# Side-chain swaps in a minibinder against a barstar family protein

The target, a barstar family protein from Nocardioides: MTQVGPPTGPSAGLLAGPLGTIFDTDLVAGVHLWSSALDVDYVRGVVRRGGWRFGHLDGSRVVTVEDLHDAISGALGFPSYYGRNLDALADCLADCDGSQLLLWDDWGGLARTEPRVTAIVLDLLGASRVTTLLRGAGAAPTGGGFLRVS

The starting minibinder, 79 residues long: SISMEEAIERLQEMFLINILPTPEGLFVVAYDPEEDGYWTIFVPAPTNEEAIEALERFRRAGIRSEDRKRRLIERVRRR

Predicted complex (target, then binder):
């Protein structure tokens, strides 16, 4: 048996399918890493032609918790009375259906400035029906890597 | 390689990104903010029973919410 190595970006098969055909039944809700260089407008078009709602979270503008609430509420179309706290985020995400894709570009900014908040947000996104793609973390592996449980 | 116990200890200190099921096992992808780096931990699980057992161990260790684990278990059963 060939040793199984780490998956890389959308070329890992599972993630590449959703953007080629958004109707692929293997698309799984949750949070996924995505290293594609595809233009956001192209991605939006593909996702929308597939019948999915598309939200873009431009992480280059998100370094504070306040920035996060502005950006994610706009990206996912939360109501104007959105409470701008993590409990409100959980409630709004619970109302999202399973035909919504969130692309979070440059997500590493918040991860570095607000690591605890970022962990909670990723957990909330992963527990929701929203499909989330994380792109452009900026994290070059300096101490990360691949490990196999034996 | 590492033990399952060591994998869990490491994951408890990281941002879990996803658990990706494959026919050979689970790829657990996480971000370590201390190292500003990504870890991919492969848990061999060639049978659905083994994959489900690993997911239950993660749940008991607080790695993922019960709802996310239920959804992943259902997906493993269909692979």
């Amino acid at each position: 048996m060939t040793q199984v190595g780490p998956p890389t970006g959308p070329s890992a098969g599972l993630l590449a399918g959703p953007l080629g055909t958004i109707f692929d039944t293997d698309l799984v809700a949750g949070v996924h890493l995505w290293s594609s260089a595809l233009d956001v407008d192209y991605v939006r078009g593909v996702v929308r032609r597939g019948g999915w709602r598309f939200g873009h979270l431009d992480g280059s503008r998100v370094v504070t918790v306040e920035d996060l609430h502005d950006a994610i509420s706009g990206a996912l179309g939360f109501p104007s009375y959105y409470g701008r706290n993590l409990d409100a985020l959980a409630d709004c995400l619970a109302d999202c259906d399973g035909s919504q894709l969130l692309l979070w570009d440059d997500w590493g900014g918040l991860a570095r400035t607000e690591p605890r908040v970022t962990a909670i947000v990723l957990d909330l996104l992963g527990a929701s029906r929203v499909t989330t793609l994380l792109r452009g973390a900026g994290a070059a592996p300096t101490g990360g890597g691949f490990l196999r449980v034996s | 390689s590492i033990s399952m116990e060591e994998a869990i200890e490491r994951l408890q200190e990281m941002f879990l990104i996803n658990i990706l099921p494959t026919p050979e096992g689970l790829f657990v992808v996480a971000y370590d903010p201390e190292e500003d780096g990504y870890w991919t931990i492969f848990v061999p699980a060639p049978t659905n029973e083994e994959a489900i057992e690993a997911l239950e161990r993660f749940r008991r260790a607080g790695i993922r919410s019960e709802d996310r684990k239920r959804r992943l278990i259902e997906r493993v059963r269909r692979r």

The site on the target has a helical part, including W107, A111, P115, A119, L122 and D123, and a set of strands, including V31 to L33, L134 and G145 to R148. Loop residues such as A12, G144, V149 and S150 complete it. Every structure and outcome here comes from a prediction rather than a measurement, so real binding may differ.

## 1. N18A

Q: Binder N18 sits in the first strand. Its contacts are unknown, because the starting design has no reliable placement on the target. Could N18A give the binder a tighter hold?

A: No, the predicted hold stays similar. This candidate cannot be placed reliably either, so there are no contacts to interpret. We keep the starting design.

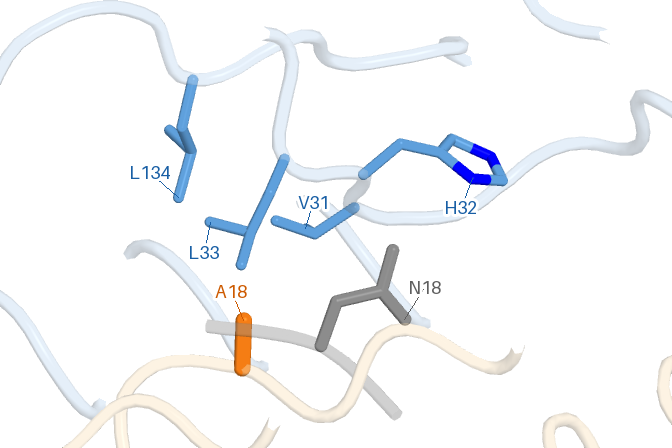
N18A near target V31, H32, L33 and L134, with the old side chain gray, the new one orange and target residues blue. Only one of the repeated predictions is pictured each time, with dashes for its possible hydrogen bonds; the text counts only contacts that most of the models share.

## 2. G37M

Q: Binder G37, in the third strand, likewise has no known partner. If the binder carried G37M, would its binding get stronger?

A: Yes, it is predicted to get stronger. The binder now takes a definite position, with M37 against target G144. Methionine may help by covering the backbone that a target glycine leaves exposed, or by steadying a binder strand that was too flexible. G37M is carried forward.

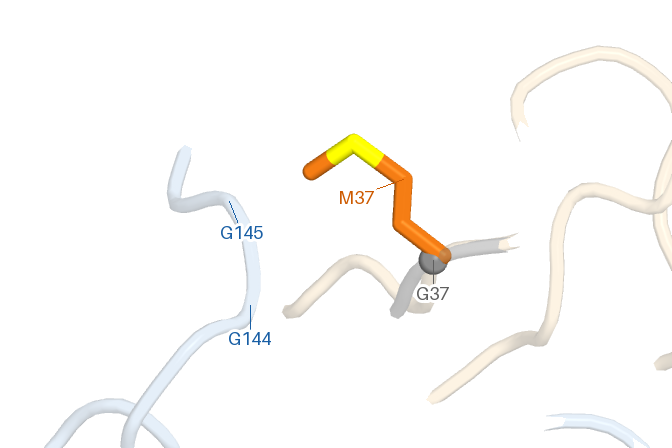
G37M beside target G144 and G145, with the old binder laid onto the new pose.

## 3. N18P

Q: In the best design so far, binder N18 just grazes target V31. Is N18P likely to make the binder stickier?

A: No, it is predicted to be less sticky. P18 meets target L122 as the binder shifts. Binder I41 gains target L147, but binder F15, I17 and Y31 lose target D123, L122 and A119, respectively. Proline may distort the strand, or a nonpolar residue here may favor a poorer alignment. N18 stays.

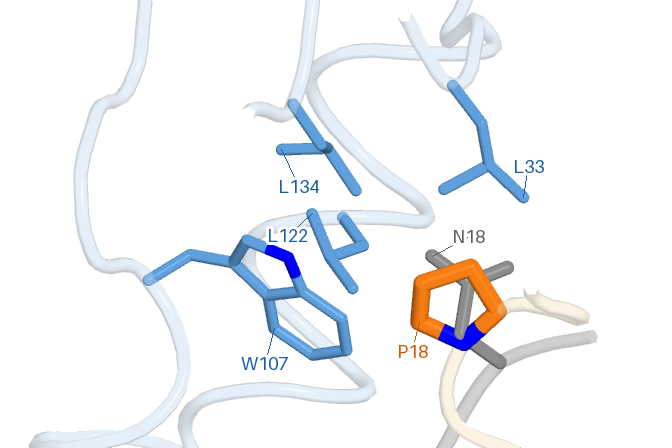
N18P with target L33, W107, L122 and L134, the old binder overlaid on the new pose.

## 4. V29M

Q: Binder V29, in the second strand, rests against target L33. If V29M were the only difference from the best design so far, would binding remain the same?

A: No, predicted binding would probably decrease. M29 still reaches target L33, but the binder moves and its L20 loses that same partner. The longer side chain may crowd a spot that compact valine already fills, and we keep V29.

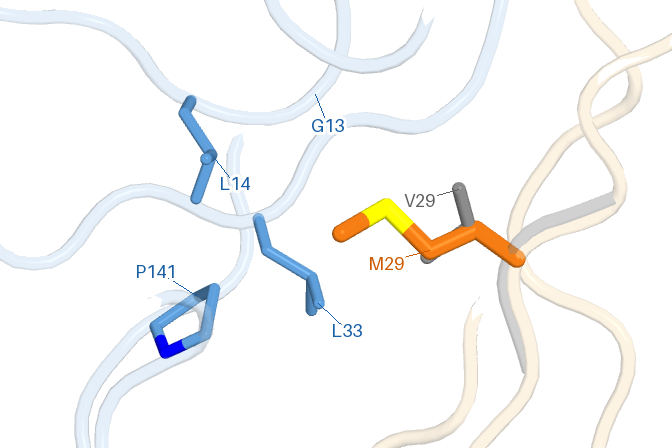
V29M with target G13, L14, L33 and P141, the old binder overlaid on the new pose.

## 5. D36P

Q: Binder D36, in the third strand, only brushes target P115. Could D36P tighten the binder's hold?

A: No, the modelled hold stays similar. The pose adjusts and P36 lies against target P115. Two proline rings make a reasonable nonpolar pairing, but any benefit seems too small to matter or is offset by the movement. The swap is set aside.

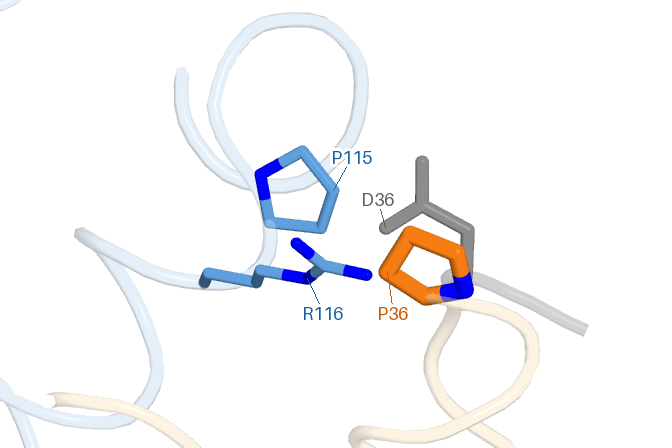
D36P beside target P115 and R116.

## 6. R71Y

Q: Binder R71, in the third helix, has no consistent contact with the target. If the binder carried R71Y, would it bind more strongly?

A: No, binding is predicted to weaken greatly. The candidate no longer has a dependable position on the target. No direct contact explains this, though arginine's charge or flexibility might support the binder's own structure. R71 is retained.

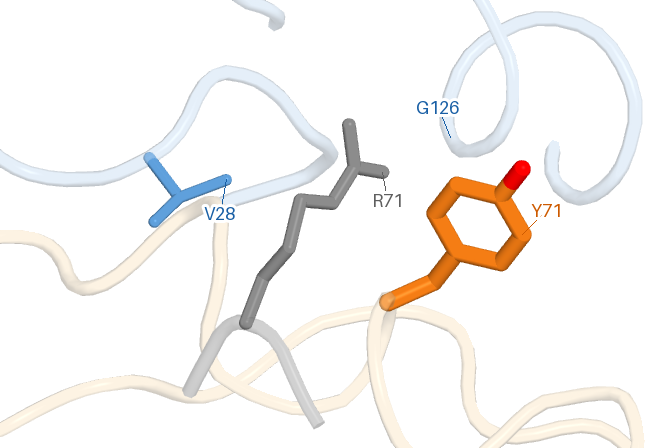
R71Y near target V28 and G126, with the variant laid onto the earlier design's pose.

## 7. N18L

Q: Binder N18 makes only glancing contact with target V31. Is N18L, a nonpolar replacement of similar size, likely to make the binder stickier?

A: No, we expect it to be less sticky. L18 settles against target L122 and the binder shifts, separating its F15, I17 and Y31 from target D123, L122 and R116, respectively. Leucine suits strands yet behaves much like proline here, so backbone strain alone is an unlikely explanation. Both may draw position 18 toward target L122 at its neighbors' expense. Alanine's neutral result says little, since it comes from a binder with no settled position. N18 stays.

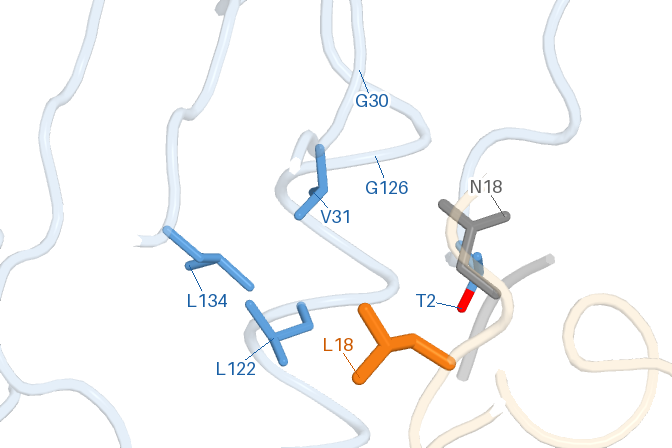
N18L among target T2, G30, V31, L122, G126 and L134.

## 8. S3V

Q: Binder S3, in the opening loop, lightly touches target V149. If S3V were the only change to the best design so far, would binding remain the same?

A: No, computed binding would fall sharply. The binder cannot be placed with confidence, so contacts offer no explanation. Perhaps branched, nonpolar valine disfavors a loop shape that serine allows. We keep S3.

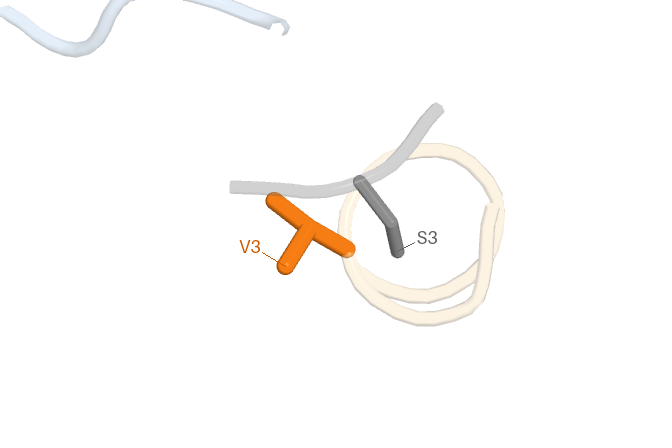
S3V with the variant laid onto the earlier design's pose and no target residue close enough to draw.

## 9. R64I

Q: Binder R64 lies in a loop and has no regular partner on the target. Could R64I give the binder a tighter hold?

A: Yes, the predicted hold is far tighter. I64 itself only skims target D123, but the binder repositions. Its F15 leaves target D123 for A111, P115 and T118, while binder I17 loses target L122 and binder L20 loses target L33. The benefit is plausibly indirect, since an aromatic ring suits that largely nonpolar patch better than it suits an aspartate. The contacts do not reveal why the binder moves. R64I is carried forward with G37M.

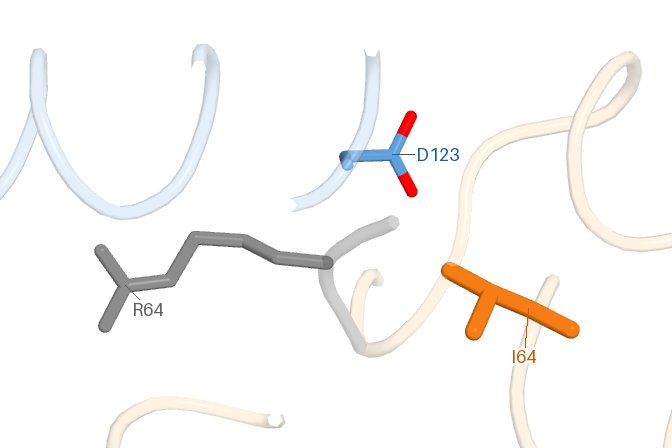
R64I near target D123, with the old binder laid onto the new pose.

## 10. F15I

Q: Binder F15, in the first strand, now lies against target W107, A111, P115, T118, A119 and L122. If the binder carried F15I, would its binding get stronger?

A: Yes, modelled binding gets stronger. I15 keeps target A111, P115, T118 and A119 but gives up W107 and L122. Binder Y31 trades target G138 for A111, binder W39 loses target F146, and binder R68 loses target A127. Fit seems to matter more than reach: isoleucine favors strands and may sit more comfortably against these small helical residues. F15I joins G37M/R64I in the best design so far.

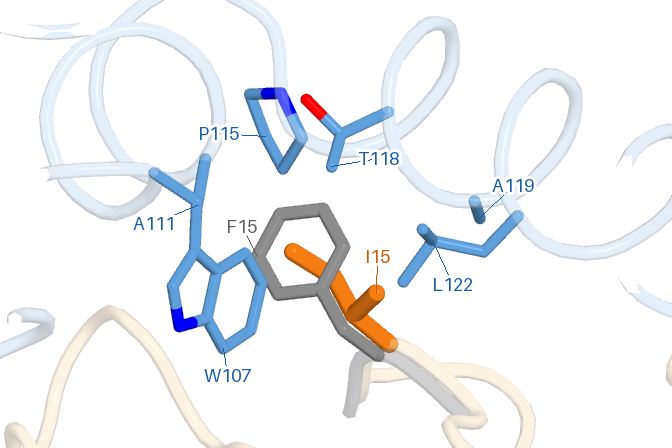
F15I with target W107, A111, P115, T118, A119 and L122.

## 11. R68W

Q: Binder R68, in the third helix, leans on target D123 and G126. Is R68W likely to make the binder stickier?

A: No, its predicted stickiness is about unchanged. W68 keeps both partners and adds target A127. The broader ring may gain about as much as is lost by removing a positive charge near an aspartate. R68 stays.

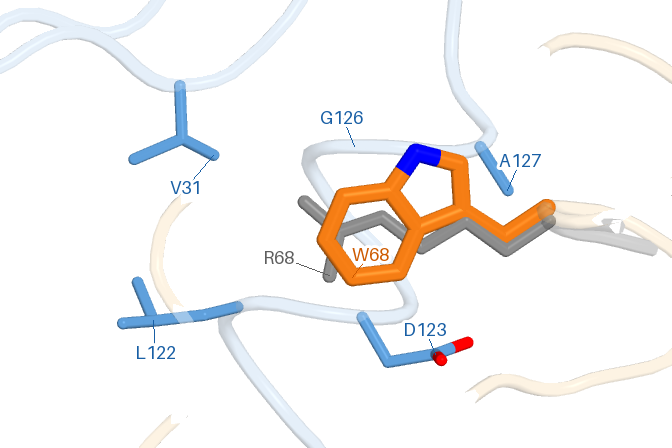
R68W with target V31, L122, D123, G126 and A127.

## 12. Q12K

Q: Binder Q12, in the first helix, is just within reach of target R116. If Q12K were the only difference from the best design so far, would binding remain the same?

A: Yes, it is expected to remain about the same. K12 makes no lasting contact with the target. A flexible lysine can presumably turn toward water and avoid the target's arginine, with little lost. The swap is not kept.

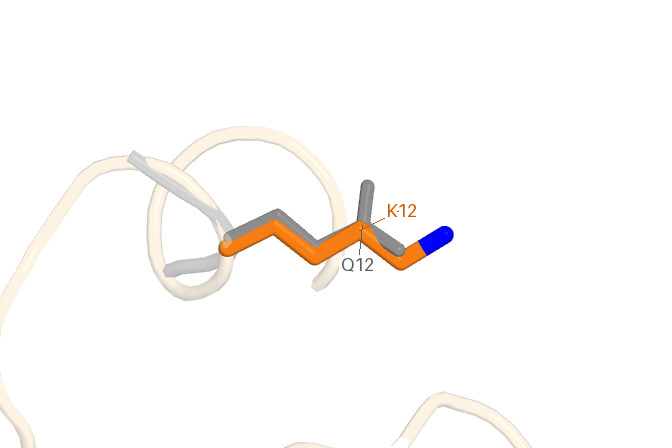
Q12K, with no target residue near enough to be shown.

## 13. D67E

Q: Binder D67, in the third helix, grazes target A127. Could D67E tighten the hold on the target?

A: No, the computed hold stays similar. The longer E67 rests more fully against target A127, but an alanine side chain offers an acid no charge partner and little surface to bury, which may explain the indifference. We keep D67.

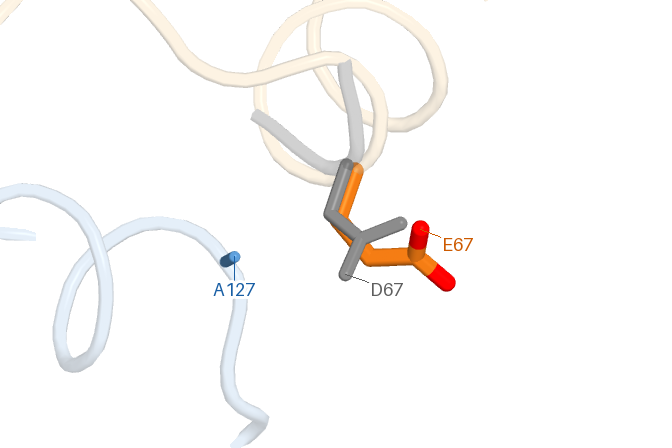
D67E beside target A127.

## 14. I17M

Q: Binder I17, in the first strand, nestles among target L33, W107 and L134. If the binder carried I17M, would it bind more strongly?

A: No, binding is predicted to weaken instead. M17 keeps the same partners, and binder W39 and V43 even gain target F146 and V149, respectively, so the contacts do not account for the decline. Branched isoleucine may fit this hydrophobic cluster more snugly, whereas methionine has more flexibility to give up on binding. I17 stays.

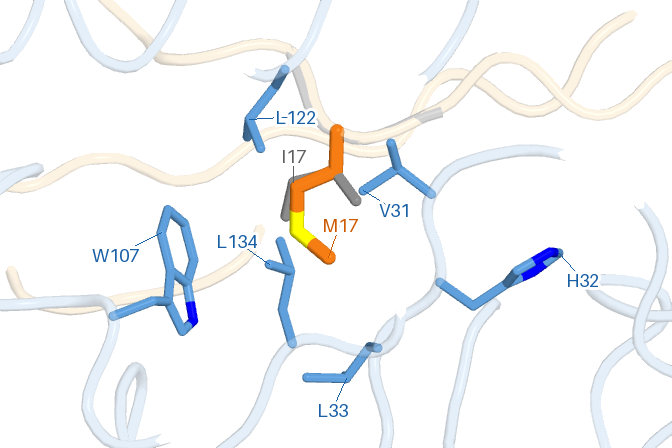
I17M among target V31, H32, L33, W107, L122 and L134.

## 15. D67N

Q: Binder D67 carries a negative charge and has only marginal contact with target A127. Is the uncharged replacement D67N likely to make the binder stickier?

A: No, stickiness is predicted to be much the same. N67 still only brushes target A127. Elsewhere, target R112 gains a hydrogen bond from binder Y31 and a salt bridge with binder D36. Such polar pairings compete with water, which may be why they bring no clear benefit. D67 is retained.

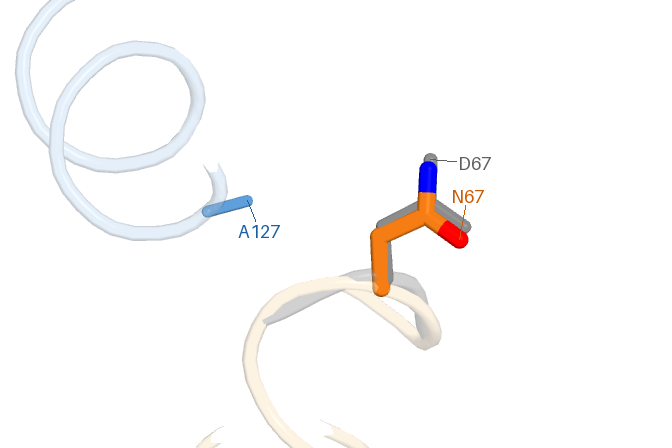
D67N beside target A127.

## 16. I2Y

Q: Binder I2, in the opening loop, lies against target L147 and V149, and its backbone hydrogen-bonds to the backbones of target R148 and S150. If I2Y were the only change to the best design so far, would binding remain the same?

A: Yes, predicted binding would be about the same. Y2 keeps target L147 and the backbone pairing, loses target V149, and adds a backbone hydrogen bond to target S150. Binder D36 gains a backbone pairing with target A139, while binder W39 and I41 gain target F146 and L147, respectively. The preserved backbone bonds may matter more here than the choice of side chain. We keep I2.

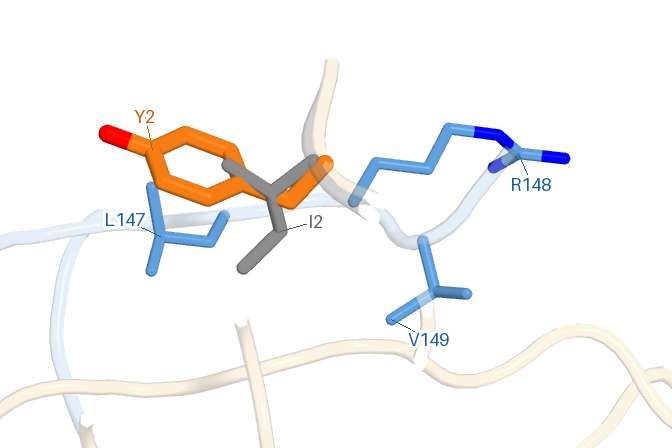
I2Y with target L147, R148 and V149.

## What this target wants

The best design overall carries F15I/G37M/R64I. It is predicted to bind far better than the start, with a confidently modelled interface.

Its sequence: SISMEEAIERLQEMILINILPTPEGLFVVAYDPEEDMYWTIFVPAPTNEEAIEALERFRRAGIISEDRKRRLIERVRRR

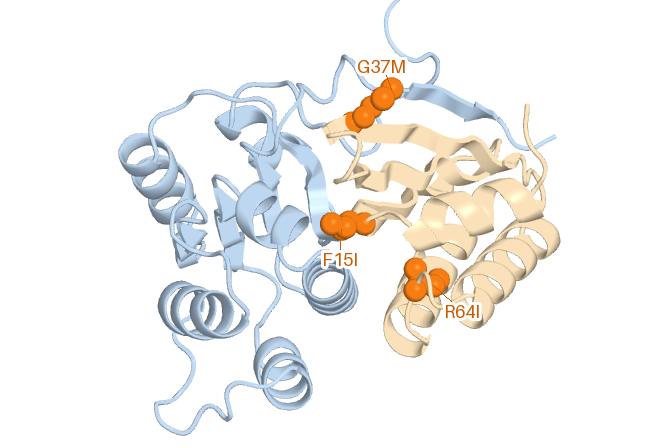
The whole final complex, with the target pale blue, the binder pale orange and the side chains changed by F15I/G37M/R64I as orange spheres.

The predictions favor a binder that pairs its backbone with the target's end segment, G145 to S150, here through binder I2, Y38, T40 and F42. Large side chains accompany that pairing: binder Y38 covers target L33 and W107, binder W39 meets target L147, and binder F42 meets target F146. At binder position 37, facing target G144, methionine is preferred to glycine.

They also favor branched hydrophobic residues on the binder's first strand. Isoleucine outranks phenylalanine at position 15, against target A111, P115, T118 and A119, and outranks methionine at position 17, against target L33, W107 and L134. Polar binder N18 is worth keeping, and in the final design it hydrogen-bonds to the backbone of target V31. Near target D123, which binder S65 and R68 engage, isoleucine is strongly preferred to arginine at binder position 64, apparently for its effect on the whole pose.

The predictions argue against proline or leucine at binder position 18, methionine at 17 and probably at 29, and especially S3V and R71Y, even though both replace residues with little target contact when tested. The swaps tried at binder positions 2, 12, 36, 67 and 68 make little difference, so an added contact alone is no reason to expect tighter binding.